Q: The target is a DUF6455 domain-containing protein from Rhodobacterales: MIDPDKLKTHAALFDRMGKAVGLDLEEEAISGSLQFEEIAEAVLRCTRCACLKTCSRYLGTLTQEIDRTPDYCRNSDLLAYLKEERGLAAE

The starting nanobody is: EVQLVESGGGVVQPGGSLRLSCAASGFSISIYDMYWYRQAAGIERELIASIYRLGSIRYVDSVKGRFTISRDNSENTMYLQMNSLRAEDTGLYYCAANVDLPGGGFKKYWGQGTLVTVSS

Predicted complex (target, then binder):
């Protein structure tokens, strides 16, 4: 039985990490660039992370966009791909 | 110990087909996200296809409809079927996996690469 609050927490963290690297993940989903099953996999991947508190704290301290996710982020490959596809890698 | 070994690269004419294999040892491919990357000369390595732990699949637009990623859990091997090959597909092809480590972290492992050359 998966805890719905855990899923909500990690969905929010995934969205916040996307924003931190310059992505609007809602817009990526609406445009079809990010499929809903990919979002589900990303959130579940995030629930396997041992670094929830570290991640939340880090995101709370950011004042500007970052080029890439922290090394501990299990979604770094997906976010890097989405960023590259939108042409944001040079930013 | 974790190891990835690519094979199946070669020289092929435009419009031809190749199937790449990525044989994994030291972990079960069925429970980790797996990736194909490629690298053309003078360009950074680019992700081209993903197969995620739960089975969802992603391709970059340049290979959609031409390339098919798959895995055979009984052989512990991931495949990339490449059809309708073009000159711009030439490059070194790598498989990769993000494998969990004791203590809650993970590490990305790479194969050695297999060369694909598309030329007349």
């Amino acid at each position: 039985m998966i805890d719905p609050d855990k899923l909500k927490t990690h969905a929010a963290l995934f969205d916040r990490m996307g924003k931190a690297v310059g992505l609007d993940l809602e817009e990526e989903a609406i445009s079809g660039s990010l499929q809903f099953e990919e979002i589900a996999e990303a959130v579940l991947r995030c629930t396997r992370c041992a670094c929830l508190k570290t991640c939340s704290r880090y995101l709370g301290t950011l004042t500007q966009e970052i080029d890439r996710t922290p090394d501990y982020c299990r979604n770094s490959d997906l976010l890097a791909y989405l960023k590259e596809e939108r042409g944001l890698a040079a930013e | 110990e974790v190891q990835l070994v690519e094979s199946g690269g070669g020289v092929v004419q435009p419009g031809g087909s190749l199937r790449l294999s990525c044989a994994a040892s030291g972990f079960s491919i069925s429970i980790y996200d797996m990736y194909w990357y490629r690298q053309a000369a003078g360009i950074e390595r680019e992700l081209i296809a993903s197969i995620y732990r739960l089975g969802s699949i992603r391709y970059v637009d340049s290979v959609k409809g031409r390339f098919t990623i798959s895995r055979d859990n009984s052989e512990n091997t991931m495949y990339l079927q490449m059809n309708s090959l073009r000159a711009e597909d030439t490059g070194l092809y790598y498989c990769a996996a993000n494998v969990d480590l004791p203590g809650g972290g993970f590490k990305k492992y790479w194969g050695q690469g297999t060369l694909v050359t598309v030329s007349s």

A: Every structure and binding outcome discussed here is predicted by computation, not measured.

Q: In the computational model, do the binder mutations Arg53Tyr and Gly105Gln tighten or loosen the complex?

A: They loosen the modelled complex, so the starting sequence remains the working design. Neither version settles reliably on the target, so contacts cannot explain the effect of these CDR2 and CDR3 changes.

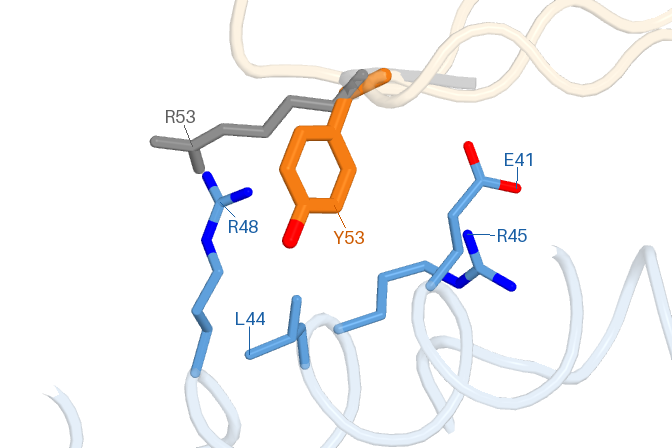
Arg53Tyr, with the old side chain gray, the new one orange, and target Glu41, Leu44, Arg45 and Arg48 blue. Only one of the repeated predictions is pictured each time, with dashes for its possible hydrogen bonds; the text follows the consensus of the predictions, so the two can differ.

Q: Is binding enhanced by Tyr35Ala with Asn98Asp?

A: Yes, predicted binding is enhanced, and this candidate becomes the working design. A defined binding position emerges, where Ala35 in CDR1 grazes target Asp77 and Asp98 in CDR3 has no consistent partner. Removing the bulky tyrosine may let the target approach, but neither mutation is tested alone.

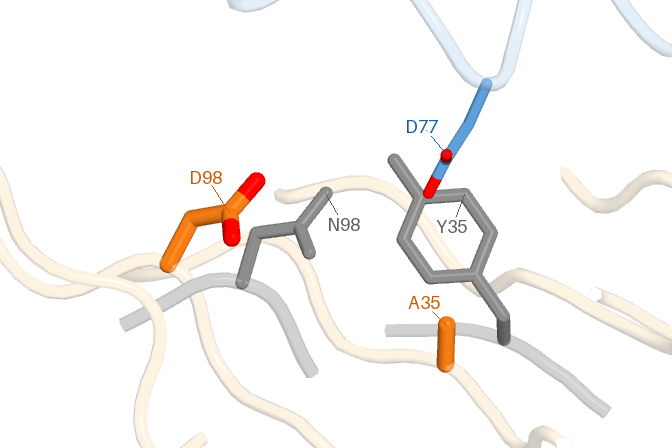
Tyr35Ala and Asn98Asp, with target Asp77.

Q: If we introduce Ile29Phe, Leu54Ser and Ser56Phe, should we expect the binder to improve?

A: Yes, improvement is expected, and all three carry forward. In CDR2, Ser54 keeps the backbone hydrogen bond to target Glu41 and replaces leucine's packing with a side-chain hydrogen bond. Phe56 gives up serine's bond to Glu41 to lie against target Glu37 and Glu38, whose carbon stems can support a ring. Position 29 in CDR1 makes no lasting contact either way.

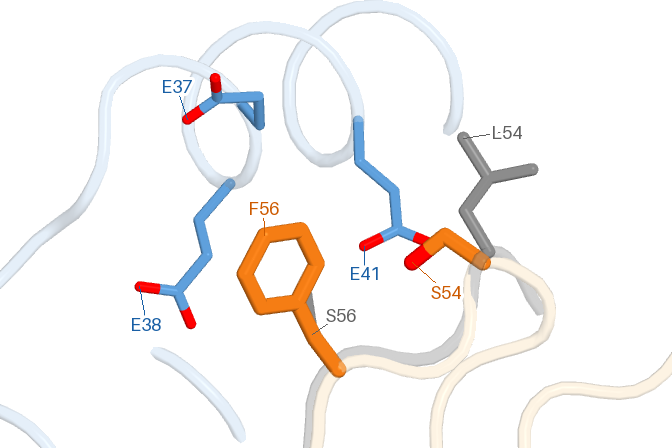
Ser56Phe and Leu54Ser, with target Glu37, Glu38 and Glu41.

Q: Say whether Asp100Glu with Gly105Trp raises binding.

A: It doesn't; it lowers predicted binding sharply, leaving no dependable placement. In CDR3, Asp100 forms salt bridges with target Arg48 and Arg74, and Gly105 brushes both. Glutamate keeps the charge, so its extra length or tryptophan's bulk may be what disrupts the loop.

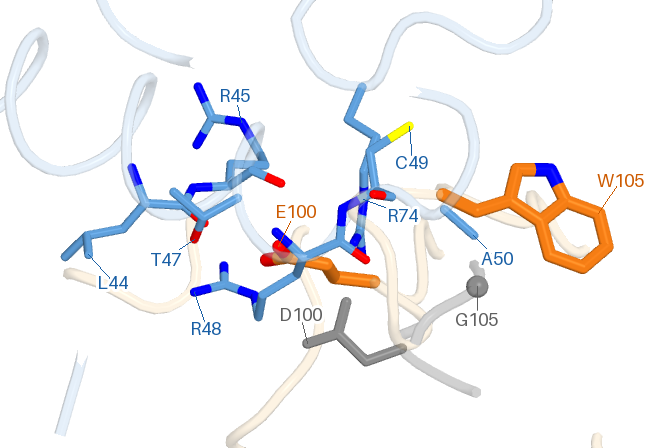
Gly105Trp and Asp100Glu overlaid on the earlier pose, with target Arg45, Arg48 and Arg74.

Q: Do Ser50Val and Phe106Glu tighten or loosen the modelled complex?

A: They loosen it greatly, and its geometry becomes uncertain. Ser50 in CDR2 hydrogen-bonds to target Tyr81, while Phe106 in CDR3 rests against target Arg74. Valine lacks the hydroxyl, and glutamate, although opposite in charge to arginine, lacks the broad packing surface. Either loss could matter.

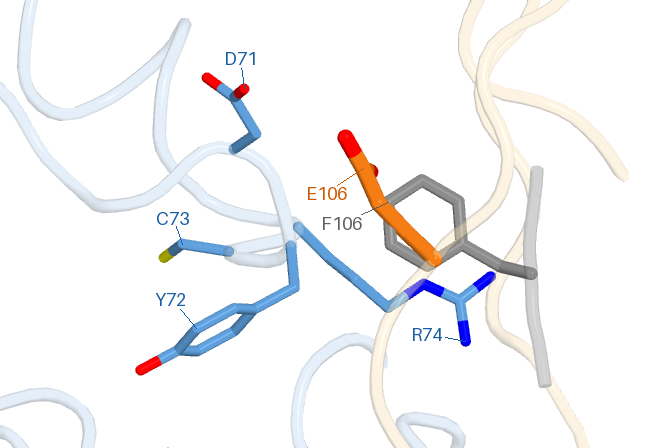
Phe106Glu overlaid on the earlier pose, with target Asp71, Tyr72, Cys73 and Arg74.

Q: Is binding enhanced by Phe56Ser, Phe106Leu and Lys107Ser?

A: No, predicted binding is much diminished, with no clear binding position. Losing the Phe56 ring from target Glu37 and Glu38 is a plausible cause. However, the side chain against target Arg74 also shrinks, and Lys107, though without a regular partner, loses its charge.

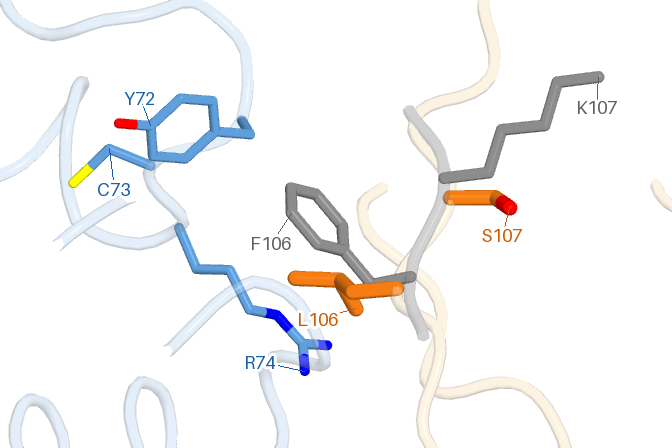
Phe106Leu and Lys107Ser overlaid on the earlier pose, with target Tyr72, Cys73 and Arg74.

Q: Should we expect improvement from Ser54Leu, Phe106Leu and Lys108Arg?

A: Yes, improvement is expected, and this becomes the working design. Leu106 nestles against target Arg48 as well as Arg74, and its backbone hydrogen-bonds to that of Arg48. Arg108 in CDR3 keeps the salt bridge to target Asp77, despite approaching the positive Arg74. Restored Leu54 trades hydrogen bonds to target Glu41 for packing.

Elsewhere, binder Arg53 gains a salt bridge to Glu41 and binder Tyr37 meets Asp77. Binder Asp33 and Asp61 also lose their like-charge encounters with target Glu41 and Glu84, so the benefit may come from the whole interface resettling.

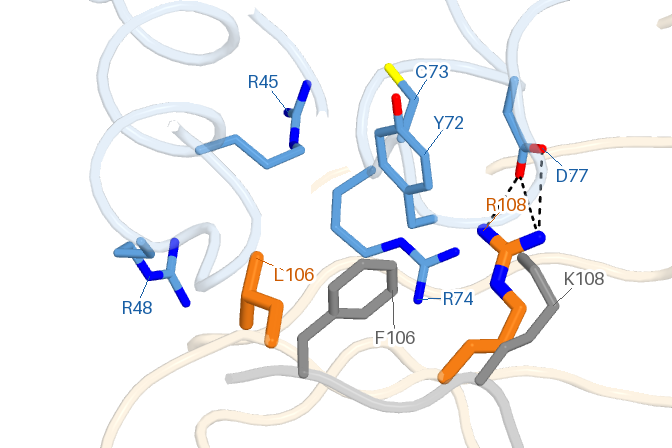
Phe106Leu and Lys108Arg, with target Arg48, Arg74 and Asp77.

Q: Say whether Arg58Gln with Lys107Gln raises binding.

A: It doesn't; predicted binding falls steeply, and the placement is unresolved. Arg58 in CDR2 forms salt bridges with target Glu38 and Glu85, hydrogen-bonds to the target's Ser33 backbone, and lies along its Leu78 and Tyr81. Neutral glutamine cannot make those bridges. That seems the likelier cause, since Lys107 only skims target Arg74.

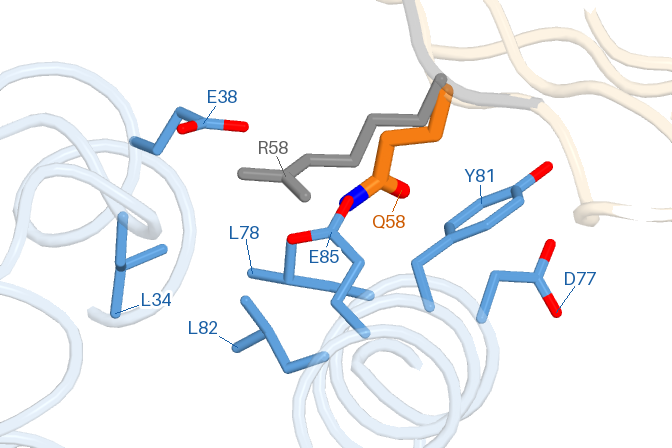
Arg58Gln overlaid on the earlier pose, with target Glu38, Leu78, Tyr81 and Glu85.

Q: In the model, do Tyr32Leu, Arg53Ala and Phe56Arg tighten or loosen the complex?

A: They loosen the modelled complex severely, leaving no trustworthy arrangement. Alanine removes the salt bridge to target Glu41, and arginine replaces the ring lying on target Gln35, Glu37 and Glu38. A positive charge beside those acids apparently does not compensate. Tyr32 in CDR1 has only a glancing contact with target Arg48 to lose.

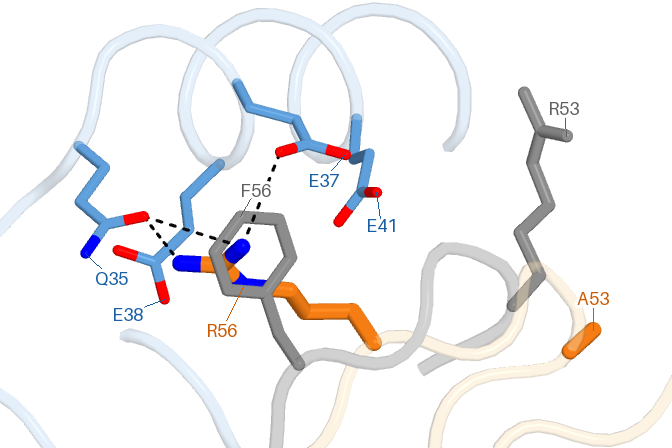
Phe56Arg and Arg53Ala, with target Gln35, Glu37, Glu38 and Glu41.

Q: Is binding enhanced by Tyr32His, Leu54Ser and Tyr59Met?

A: No, it is greatly diminished in the prediction, with no settled position. The contacts explain little: Tyr32 hardly reaches target Arg48, Tyr59 in CDR2 just grazes target Tyr81 and Glu84, and serine at 54 is tolerated beside target Glu41 in an earlier working design.

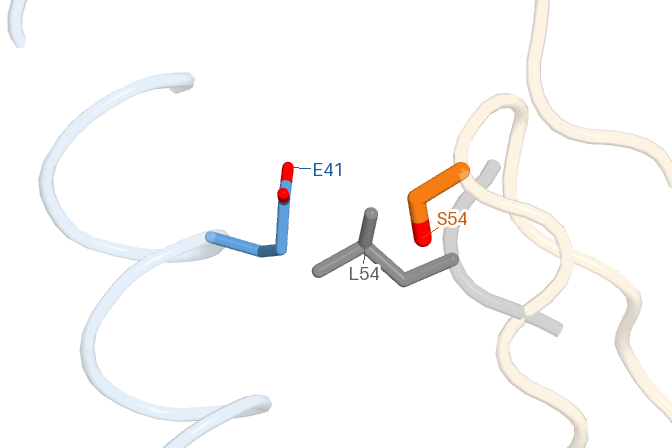
Leu54Ser, with target Glu41.

Q: If we introduce Tyr52Leu, Leu54Asp and Leu106Val, should the binder improve?

A: No, expect a large decline and no reliable placement. Tyr52 in CDR2 loses the ring that leans on target Arg45. Aspartate at 54 could repel target Glu41, and the shorter valine may not span target Arg48 and Arg74. These effects cannot be separated here.

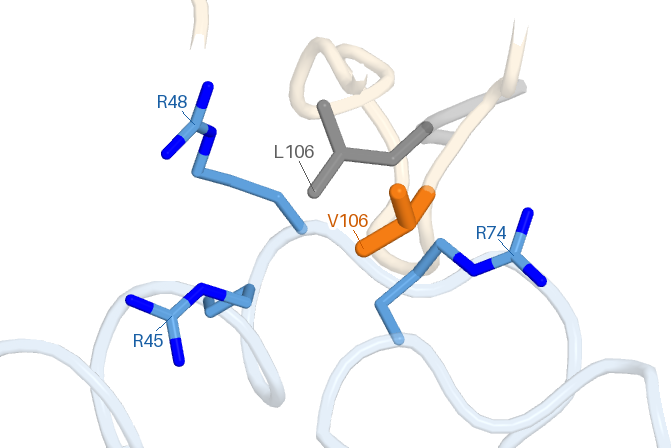
Leu106Val overlaid on the earlier pose, with target Arg45, Arg48 and Arg74.

Q: Say whether Tyr52Trp with Arg58Lys raises binding.

A: It doesn't; it lowers predicted binding markedly, and the orientation becomes unclear. Both mutations look conservative, but tryptophan may crowd target Arg45. Lysine also lacks arginine's broad, branched tip, which may be needed to reach target Ser33, Glu38 and Glu85 together.

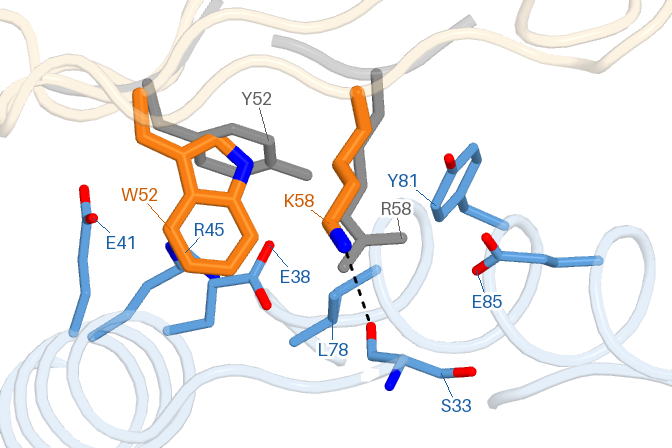
Arg58Lys and Tyr52Trp, with target Ser33, Glu38, Arg45, Tyr81 and Glu85.

Q: Do Ser50Ile, Leu54Lys and Phe56Lys tighten or loosen the computed complex?

A: They loosen it considerably, though the model still places the binder. Lys54 gains a salt bridge to target Glu41, and Lys56 touches target Gln35 and Glu38 but not Glu37. Ile50 meets target Asp77 instead of Tyr81, and both it and binder Ala49 lose their hydrogen bonds to Tyr81. Binder Tyr52 leaves target Arg45 for Glu38. The new charge pair seemingly cannot repay these losses.

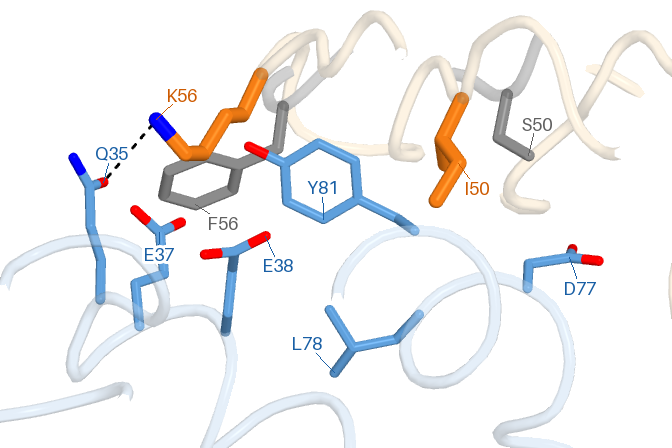
Phe56Lys and Ser50Ile, with target Gln35, Glu38, Asp77 and Tyr81.

Q: Is binding enhanced by Ser50Leu with Arg58Val?

A: No, computed binding is heavily diminished, with no convincing fit. Both original residues hold target Tyr81. These hydrophobic replacements offer neither serine's hydroxyl nor arginine's salt bridges to target Glu38 and Glu85, which probably undermines that patch.

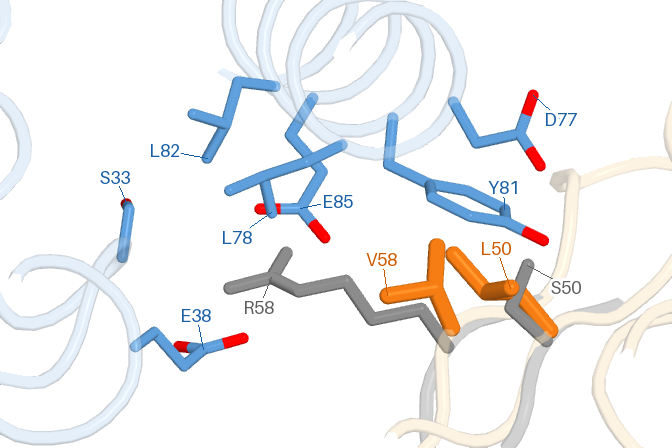
Arg58Val and Ser50Leu overlaid on the earlier pose, with target Glu38, Tyr81 and Glu85.

Q: Should we expect improvement from Asp100Gln, Gly104Val and Leu106Trp?

A: No, expect a steep decline, with the binder's position in doubt. Glutamine forfeits the salt bridge to target Arg48, and tryptophan may be too large for leucine's place against target Arg48 and Arg74. Gly104 has no stable contact, though valine could restrict how CDR3 bends.

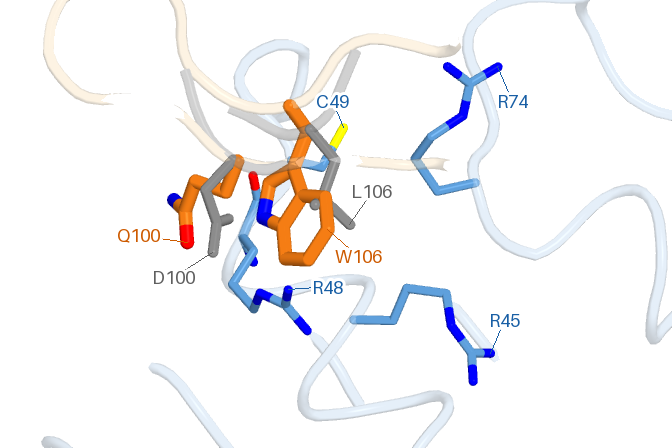
Leu106Trp and Asp100Gln overlaid on the earlier pose, with target Arg45, Arg48 and Arg74.

Q: Say whether Arg53Ser, Gly105Tyr and Leu106Tyr raise binding.

A: They don't; predicted binding drops substantially despite new contacts. Tyr105 rests on target Ala50, while Tyr106 lies against target Tyr72 and Arg74 and hydrogen-bonds to the backbone of target Asp71 and Cys73. But both positions lose their backbone bonds to target Arg48, and Ser53 cannot keep the salt bridge to target Glu41. Those losses probably outweigh the gains.

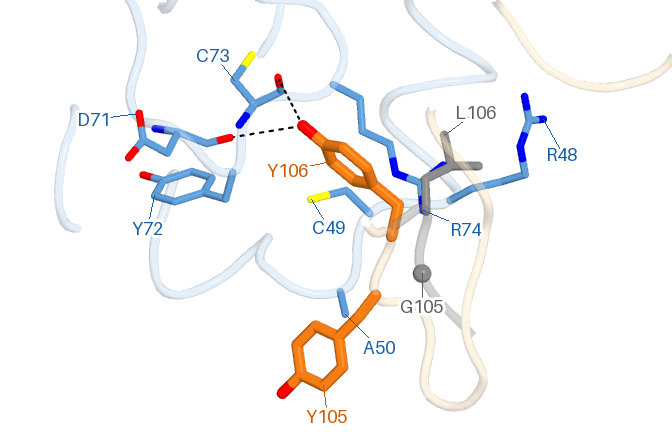
Leu106Tyr and Gly105Tyr, with target Arg48, Ala50, Asp71, Tyr72, Cys73 and Arg74.

Q: Which candidate is best overall?

A: The one carrying Ile29Phe, Tyr35Ala, Ser56Phe, Asn98Asp, Phe106Leu and Lys108Arg. It is predicted to bind far better than the start, with moderate confidence in its interface.

Its sequence is: EVQLVESGGGVVQPGGSLRLSCAASGFSFSIYDMAWYRQAAGIERELIASIYRLGFIRYVDSVKGRFTISRDNSENTMYLQMNSLRAEDTGLYYCAADVDLPGGGLKRYWGQGTLVTVSS

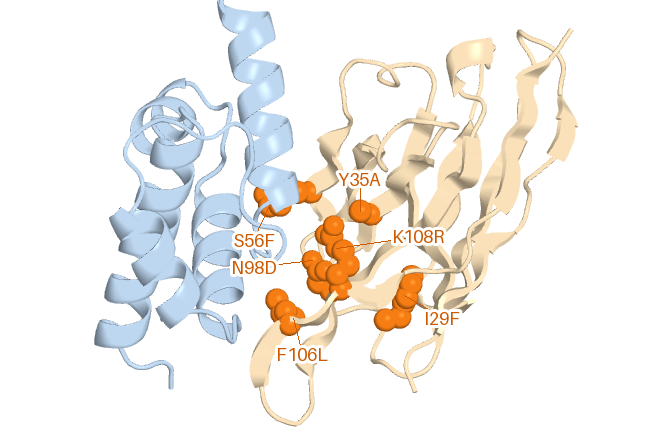
The whole final complex, with the target pale blue, the binder pale orange, and side chains that differ from the start as orange spheres.

Q: What does this target want from a binder?

A: In CDR2, the predictions favor a small hydroxyl side chain at 50 for target Tyr81, and arginine at 58 to link target Glu38 and Glu85. They also favor tyrosine at 52 against target Arg45, a positive charge at 53 for target Glu41, and an aromatic ring at 56 over target Glu37 and Glu38. Position 54 accepts leucine or serine, depending on context.

In CDR3, they favor aspartate at 100, glycine at 105 and leucine at 106 around target Arg48, plus a positive residue at 108 for target Asp77. Alanine at 35 in CDR1 and aspartate at 98 are favored as a pair.

Because the mutations come in groups, these individual preferences are inferences. The predictions argue against bulkier hydrophobic residues at 50, replacing Arg58 even with lysine, removing the ring at 56, and crowding the CDR3 backbone where it pairs with target Arg48.